Researcher: The surface this nanobody covers is a patch of strands and loops on its target, a bacterial cupin type-1 domain-containing protein.

The target sequence is: MQRIHIDDAEGTLFPAGRRTRVLVGKDSPLQAKGFVMGRVRIFPGGSIPPHEHFNEEIYHILSGSGEMEAGNETETVRAGDTVYLDPNIPHTLRNTGGSDMEILFVYSPAGVVEHWQEELEGKR

The starting nanobody is: EVQLVESGGGLVQAGGSLRLSCVASGIPLRGDYTAWYRQPPGNERDWVATIYGTKTYYADSVKGRFTVSRDNAKNTLYLQMNSLEPEDTATYYCWDFTKDIWGQGTLVTVSS

The predicted pose of the binder on its target:
Amino acid sequence: MQRIHIDDAEGTLFPAGRRTRVLVGKDSPLQAKGFVMGRVRIFPGGSIPPHEHFNEEIYHILSGSGEMEAGNETETVRAGDTVYLDPNIPHTLRNTGGSDMEILFVYSPAGVVEHWQEELEGKR
Amino acid sequence: EVQLVESGGGLVQAGGSLRLSCVASGIPLRGDYTAWYRQPPGNERDWVATIYGTKTYYADSVKGRFTVSRDNAKNTLYLQMNSLEPEDTATYYCWDFTKDIWGQGTLVTVSS
Repeated sequence: MQRIHIDDAEGTLFPAGRRTRVLVGKDSPLQAKGFVMGRVRIFPGGSIPPHEHFNEEIYHILSGSGEMEAGNETETVRAGDTVYLDPNIPHTLRNTGGSDMEILFVYSPAGVVEHWQEELEGKR
Repeated sequence: EVQLVESGGGLVQAGGSLRLSCVASGIPLRGDYTAWYRQPPGNERDWVATIYGTKTYYADSVKGRFTVSRDNAKNTLYLQMNSLEPEDTATYYCWDFTKDIWGQGTLVTVSS
């Protein structure tokens, strides 16, 4: 059995005002063959900016509220909501609240999504 | 050597205005996420305003009264505070996400 606590995952700060922590996947002692799992803390007014990838994905909202866009659909999401994102669907999530928003994400298949590095380099 | 230095605080009567500045040194602010927070006496820090690129966002309690802006040439973040109320009394901080650092704060006191 391998284990990590989120307090031991430093994660990566992104320019759009969020911290992403991969708990199962790259830079974690936990590796899965079929998926990546992690947490995102989105600061007030911050976001996961528009992107797409071939992986199917879920976001589960742990706390806070925000605006979820996927394809041509826009919905308000709040704690307890789960959003399924089809492969290749463009999507973005913005924290519209005054406190940090916390989400869990899972995507499949496993691997590194290139949009994270592009965002850090200012290409997106 | 990365520092954020807030200034512009002081004592002001209710209904008055102040402009706060946050000068960054050792790091360019650019268009990345930057925010103002405030800490009222004896309370936790509360979010006030965010700027990211050209987009701005405000806490409900200050919306319509406060305006955040940035001058990249001067590497300075501003908070224009109008129609000040006693409830706005707090130490105001700017926060840089890339280094996870706070400034020293500037005290704003609003008297009735």

How do they meet?

Modeller: Every structure and binding effect here is a prediction rather than a measurement. Numbering runs sequentially along each chain, with no antibody scheme.

In CDR1, the binder's Asp32 touches the target's Pro15. Its neighbour Tyr33 lies against target residues Ala16, Gly17 and Phe43 through Gly46, and hydrogen-bonds to the backbones of Pro15 and Pro44. Framework Trp47 meets the target's Pro44 and Gly98.

In CDR2, Thr50 bonds to the target's Pro44 backbone, Tyr52 covers its Pro15 and Ala16, and Tyr57 reaches its Gly45 and Arg94. In CDR3, Trp95 rests on the target's Phe43, Phe97 spans its Leu13 to Pro15, and Asp100 forms a salt bridge with its Arg19.

Researcher: The first trial is Gly53Arg, in the binder's CDR2. What happens?

Modeller: It is predicted to boost binding. Glycine makes no steady contact, whereas arginine hydrogen-bonds to the backbone of the target's Arg124, probably thanks to its long reach. The binder's Phe97 also picks up the target's Gly17. This design becomes the current lead.

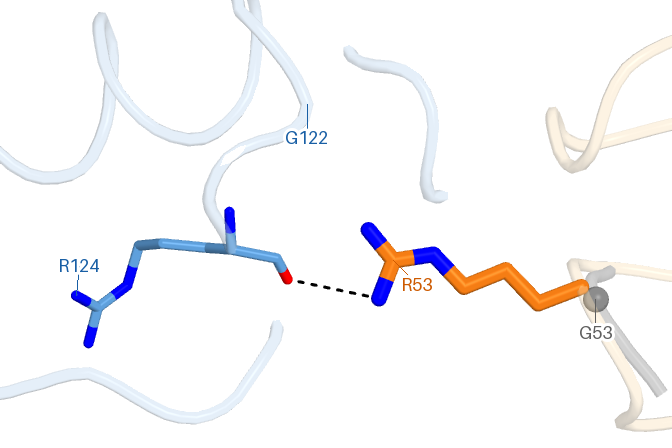
Gly53Arg near the target's Gly122 and Arg124, with the old side chain in gray, the new one in orange and target residues in blue. The close-ups each come from a single predicted structure, whose polar contacts are dashed; the text goes by what most predictions agree on, which may be fewer bonds.

Researcher: What about Arg53Asp at that same position?

Modeller: This is expected to reduce affinity sharply, and Arg53 stays. No reliable binding pose emerges. Aspartate is short and cannot donate the hydrogen bond to the target's Arg124 backbone. Glycine lacks that bond too, so the negative charge may carry its own cost.

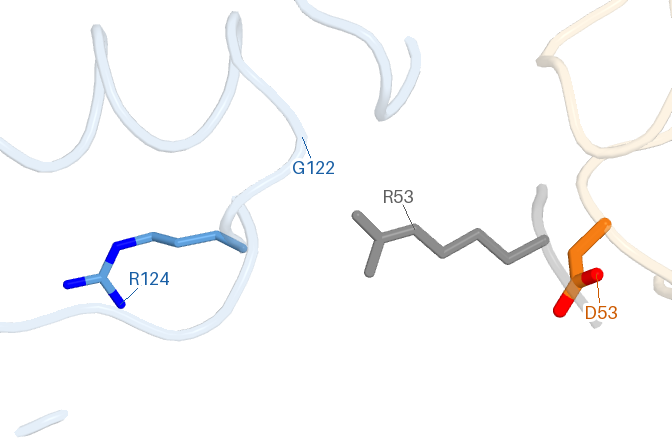
Arg53Asp with the target's Gly122 and Arg124.

Researcher: And Tyr33His in CDR1 together with Phe97Ile in CDR3?

Modeller: The pair is predicted to be very damaging and is dropped. Both original rings lie against the target around Pro15, Gly17 and Phe43. With the smaller replacements the complex is too uncertain to read, so neither substitution can be singled out.

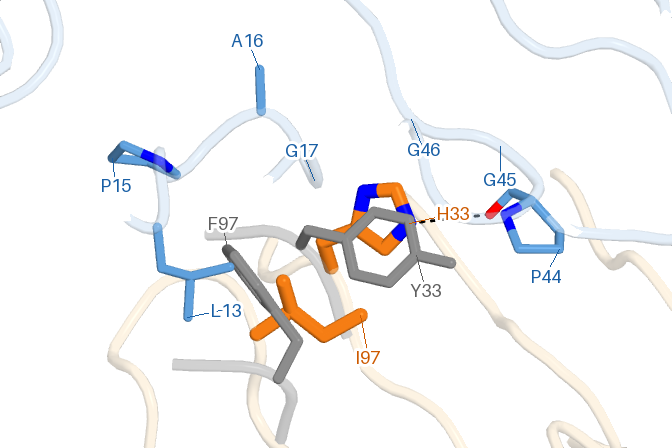
Tyr33His and Phe97Ile with target residues including Leu13, Pro15 and Pro44.

Researcher: How does the binder fare with Asp32Tyr and Tyr52Trp?

Modeller: Together they are expected to enhance affinity, and both join the current lead. Tyr32 touches the target's Pro15, as aspartate does. Trp52 keeps the target's Pro15 and Ala16, extends to Pro49 and adds a hydrogen bond to the Pro15 backbone. Aromatic faces generally suit proline rings, and tryptophan has an NH to donate, but the credit belongs to the pair.

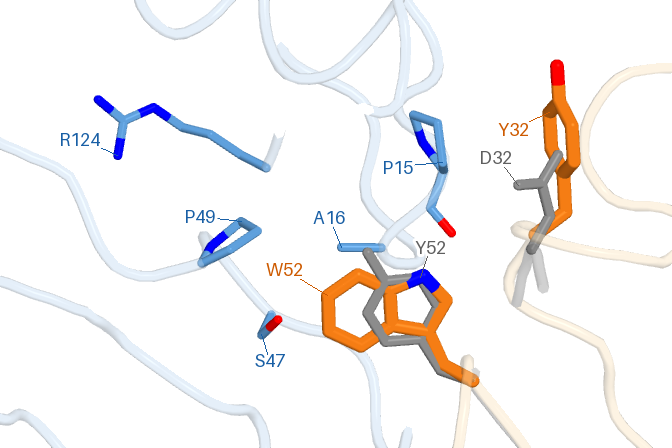
Asp32Tyr and Tyr52Trp near the target's Pro15, Ala16 and Pro49.

Researcher: What does Tyr57Asn do in CDR2?

Modeller: It is predicted to diminish binding, so Tyr57 remains. Asparagine still touches the target's Gly45 but loses Arg94. A broad ring can lie along an arginine side chain, and the small amide probably falls short.

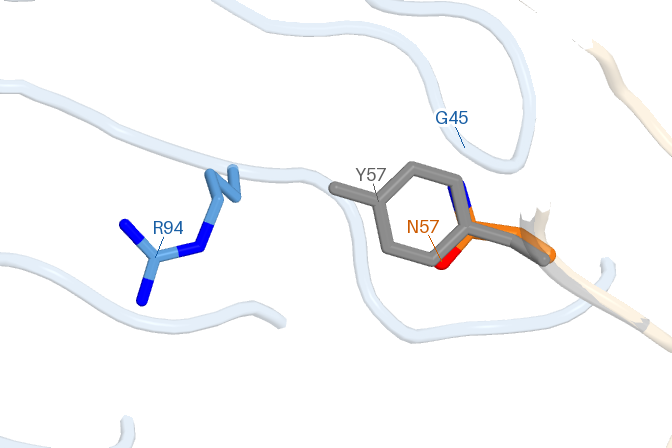
Tyr57Asn beside the target's Gly45 and Arg94.

Researcher: Suppose the binder takes Thr50Phe.

Modeller: Predicted affinity drops steeply, and the substitution is discarded. Threonine sits against the target's Gly45 and hydrogen-bonds to its Pro44 backbone. Phenylalanine gives no dependable pose. It has no hydroxyl and is probably too bulky for a spot so near the target's main chain.

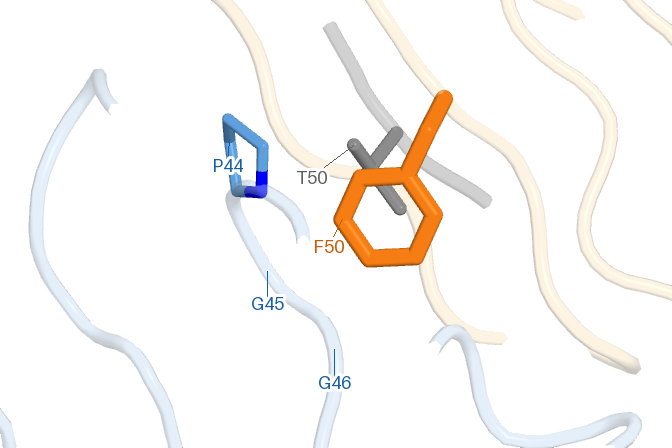
Thr50Phe by the target's Pro44, Gly45 and Gly46.

Researcher: How about Tyr32Arg in CDR1?

Modeller: That is predicted to diminish binding greatly, and the current lead keeps Tyr32. Tyrosine rests on the target's Pro15, which arginine only grazes. A flexible, positively charged chain may be a poor partner for that nonpolar ring, though this contact alone hardly explains so large an effect.

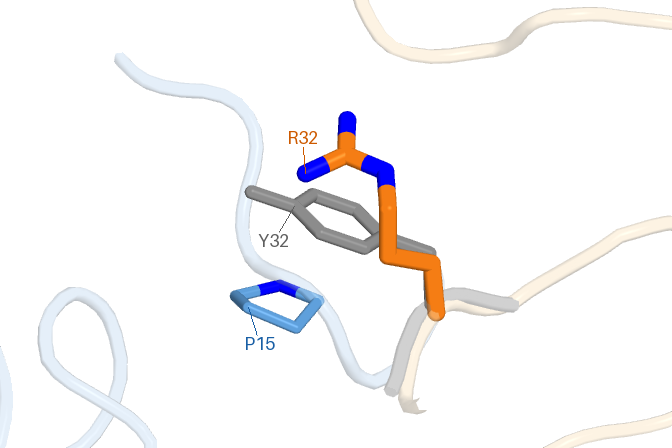
Tyr32Arg next to the target's Pro15.

Researcher: Two CDR3 substitutions now, Phe97Val and Asp100Glu?

Modeller: This combination is predicted to be advantageous and becomes the current lead. Valine keeps the target's Leu13 and Phe43 while giving up Phe14, Pro15 and Gly17. Asp100 has no steady contact in the preceding lead, whereas Glu100 forms the salt bridge with the target's Arg19 and touches Leu13. Glutamate's extra carbon plausibly helps it reach, but whether valine helps or is merely tolerated is unresolved.

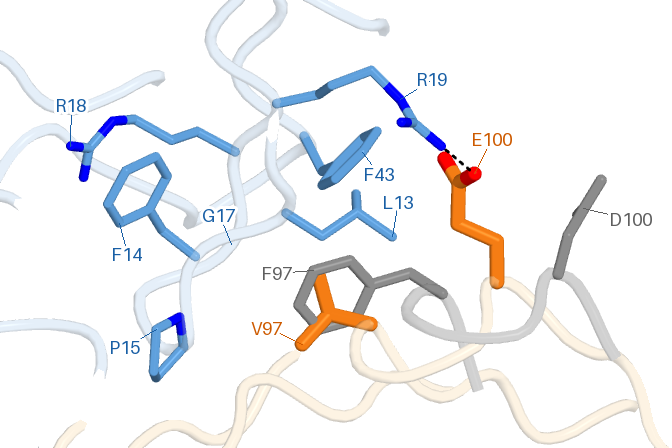
Phe97Val and Asp100Glu with target residues including Leu13, Arg19 and Phe43.

Researcher: What follows from Trp52Ala with Glu100Tyr?

Modeller: A large loss of affinity is expected, and neither is kept. No trustworthy pose remains. Alanine lacks the ring that covers the target's Pro15, Ala16 and Pro49, and tyrosine lacks the charge that pairs with its Arg19. Either loss could be responsible.

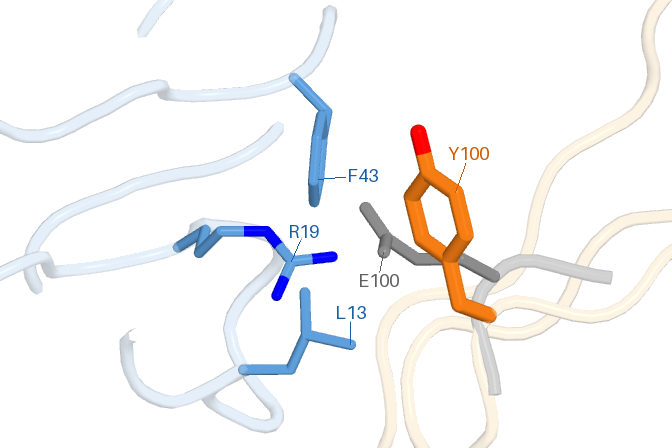
Glu100Tyr near the target's Leu13, Arg19 and Phe43.

Researcher: And the CDR1 neighbours, Tyr32His and Tyr33Asn?

Modeller: They are predicted to diminish binding, so both tyrosines stay. His32 only brushes the target's Pro15. Asn33 keeps the main-chain bond to Pro15 and finds hydrogen bonds to the target's Ala16 and Gly45 backbones, but loses Phe43, Pro44 and Gly46. The binder's Trp52 also stops resting against Pro15, while Val97 gains the target's Gly17. The new polar bonds apparently do not repay the lost ring contacts.

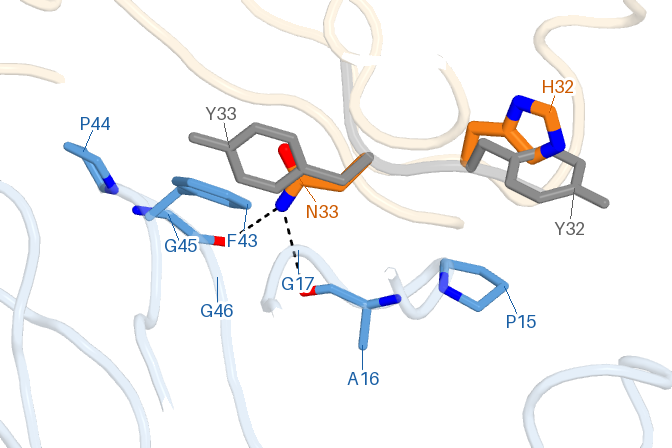
Tyr32His and Tyr33Asn with the target's Pro15 to Gly17 and Phe43 to Gly46.

Researcher: What about Tyr33Phe alone in the binder?

Modeller: It is expected to reduce affinity and is not adopted. Phenylalanine keeps the ring contacts and the main-chain bond to the target's Pro15, and even adds Gly45. The hydrogen bond to the target's Pro44 backbone disappears, however. Since only a hydroxyl is removed, that bond probably matters.

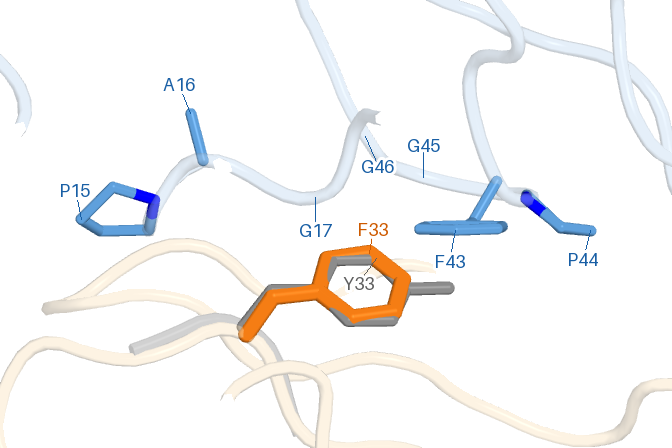
Tyr33Phe among the target's Pro15, Phe43 and Pro44.

Researcher: How do Arg53Leu and Tyr57Arg behave together in CDR2?

Modeller: They are predicted to be highly damaging, leaving the current lead unchanged. In that lead, Arg53 bonds to the backbones of the target's Gly122 and Arg124. Leucine has no side-chain donor and makes no lasting contact. Arg57 keeps the target's Gly45 but loses Arg94, where like charges may repel. Their shares of the loss cannot be separated.

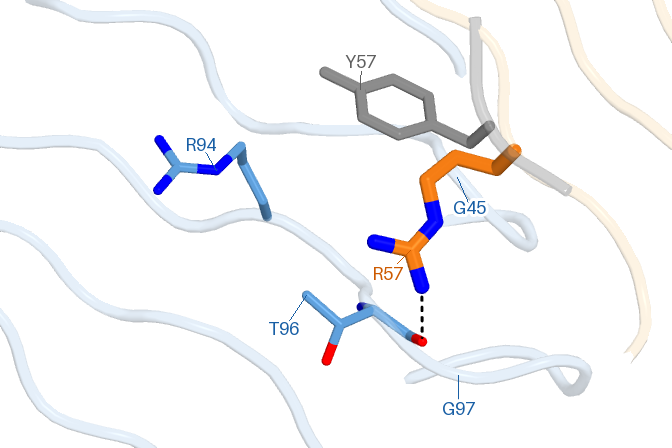
Tyr57Arg near the target's Gly45, Arg94, Thr96 and Gly97.

Researcher: Take Tyr32Pro with Tyr57Phe in the binder.

Modeller: Binding is predicted to diminish, and both are set aside. Pro32 hardly reaches the target's Pro15, while Phe57 preserves the contacts with its Gly45 and Arg94. The binder's Thr50 loses Gly45, and its Trp52 no longer lies against Pro15. Proline may reshape CDR1 and disturb these neighbours, but a cost from the missing hydroxyl at 57 cannot be excluded.

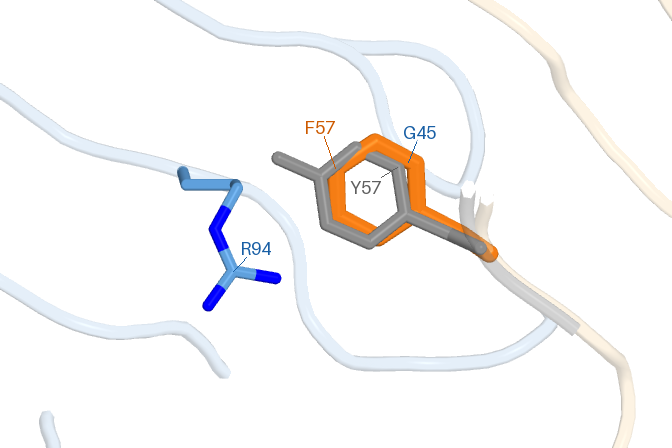
Tyr57Phe with the target's Gly45 and Arg94.

Researcher: What is the effect of Tyr33Trp plus Trp95Asn, in CDR1 and CDR3?

Modeller: The pair is expected to reduce affinity substantially and goes no further. Trp33 retains the hydrogen bonds but covers less of the target, keeping Gly17 and Phe43. Asn95 loses the target's Phe43. So does the binder's Val97, and Glu100 comes away from the target's Leu13. The binder's Lys99 instead meets Phe43 and pairs with its own chain's residue 100. This suggests a rearranged CDR3 and poorer hydrophobic contact, with either substitution potentially contributing.

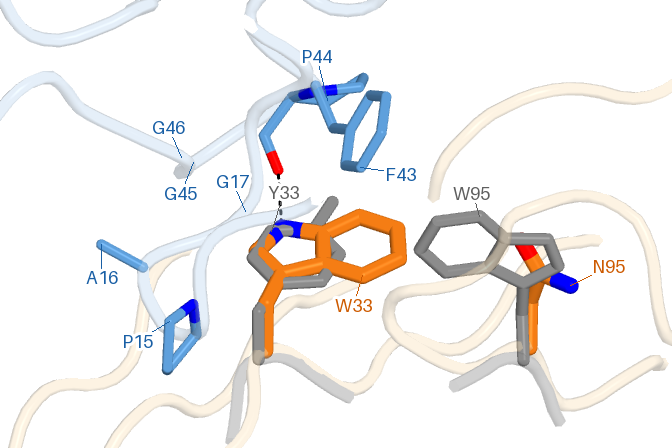
Tyr33Trp and Trp95Asn with target residues including Gly17, Phe43 and Pro44.

Researcher: And Gly31Lys in CDR1 with Tyr57Met?

Modeller: These are predicted to be damaging, so neither is retained. Lys31, like glycine, only skims the target's Pro15. Met57 keeps the target's Gly45 and trades Arg94 for Pro44 and Thr96, while the binder's Trp52 loses the target's Pro49. Losing Arg94 echoes the asparagine trial, though lysine may also play a part.

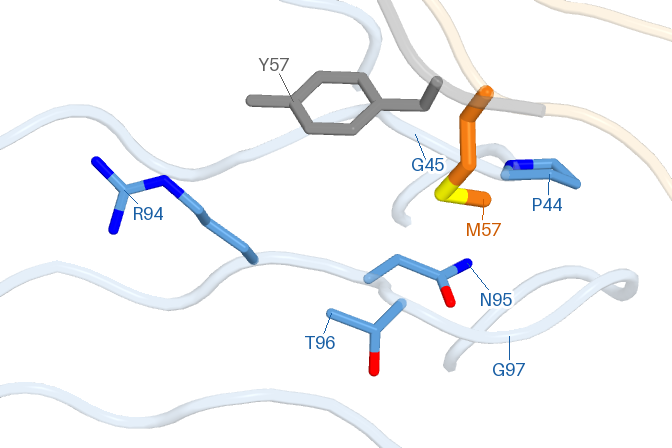
Tyr57Met near the target's Pro44, Gly45, Arg94 and Thr96.

Researcher: What if the binder carries Tyr32Phe and Val97Gly?

Modeller: Expected affinity falls markedly, and the current lead stands. Phe32 has no stable contact with the target's Pro15, and the binder's Trp52 loses its hydrogen bond there. Gly97 loses the target's Phe43 and scarcely meets Leu13. Removing valine may leave a hydrophobic gap and loosen CDR3, but the change at 32 could matter too.

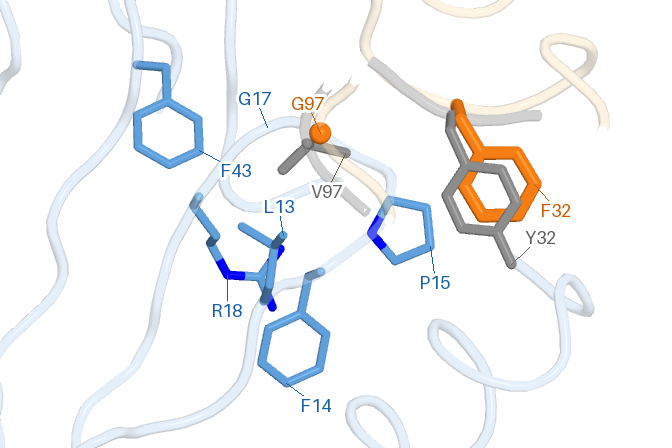
Tyr32Phe and Val97Gly with target residues including Leu13, Pro15 and Phe43.

Researcher: How about pairing Tyr33Phe with Trp52Tyr in the binder?

Modeller: This is predicted to diminish binding and is not carried forward. Phe33 again lacks the bond to the target's Pro44 backbone. Tyr52 still covers the target's Pro15 and Ala16, but loses Pro49 and the Pro15 hydrogen bond. Tyr33Phe is unfavorable alone, so the cost of Trp52Tyr remains unclear.

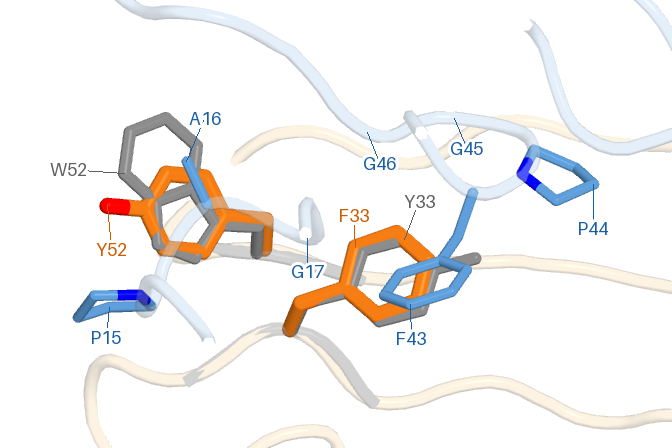
Tyr33Phe and Trp52Tyr with the target's Pro15, Ala16 and Pro44 among the residues drawn.

Researcher: And the binder's Gly31Phe together with Arg53Asp?

Modeller: They are expected to reduce affinity severely, and both are dropped. Phe31 gains nothing beyond a glancing touch on the target's Pro15. Asp53 loses the bonds to the target's Gly122 and Arg124. The binder's Thr50 and Trp52 also lose the target's Gly45 and Pro49, respectively. Aspartate's earlier result alone makes it the likelier cause.

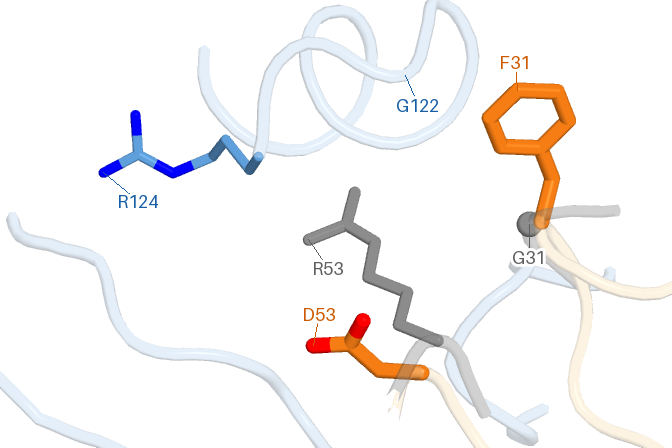
Gly31Phe and Arg53Asp with the target's Gly122 and Arg124.

Researcher: Which design comes out best overall?

Modeller: The one carrying Asp32Tyr, Tyr52Trp, Gly53Arg, Phe97Val and Asp100Glu. It is predicted to bind far better than the starting nanobody, and its interface is modelled with confidence.

Its sequence is: EVQLVESGGGLVQAGGSLRLSCVASGIPLRGYYTAWYRQPPGNERDWVATIWRTKTYYADSVKGRFTVSRDNAKNTLYLQMNSLEPEDTATYYCWDVTKEIWGQGTLVTVSS

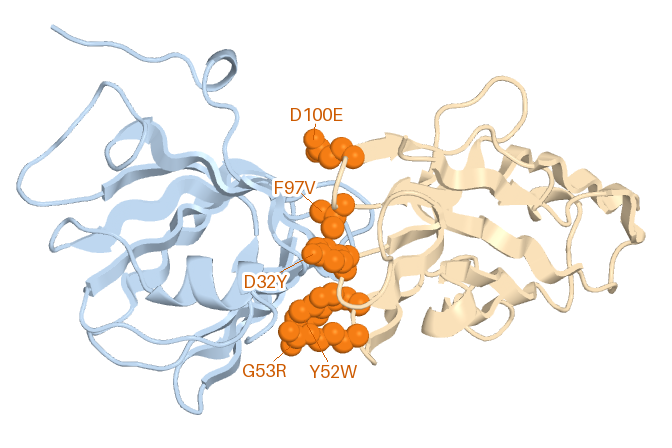
The final complex, with the target in pale blue, the binder in pale orange and side chains that differ from the start as orange spheres.

Researcher: So what does this target want from a binder?

Modeller: The predictions favor aromatic rings against its proline- and glycine-rich loops, combined with hydrogen bonds to its backbone. Binder position 33 does best as tyrosine, whose hydroxyl appears to anchor the target's Pro44, and position 50 as small, polar threonine. Tyr32 and Trp52 are favored as a pair around the target's Pro15, and Tyr57 against its Arg94.

The binder's Trp95 and Val97 supply hydrophobic cover for the target's Phe43, with valine also reaching Leu13. Framework Trp47 contacts the target throughout but is untested. Long, charged side chains are favored at two binder positions: Arg53 for the target's Gly122 and Arg124 backbones, and Glu100, introduced alongside Val97, for its Arg19.

In the binder, the predictions argue most directly against aspartate at 53, a bulky ring at 50, arginine at 32, asparagine at 57 and removing the hydroxyl at 33. Paired substitutions also caution, less conclusively, against stripping back the side chains at 52, 95 or 97, removing the charge at 100, or enlarging Gly31.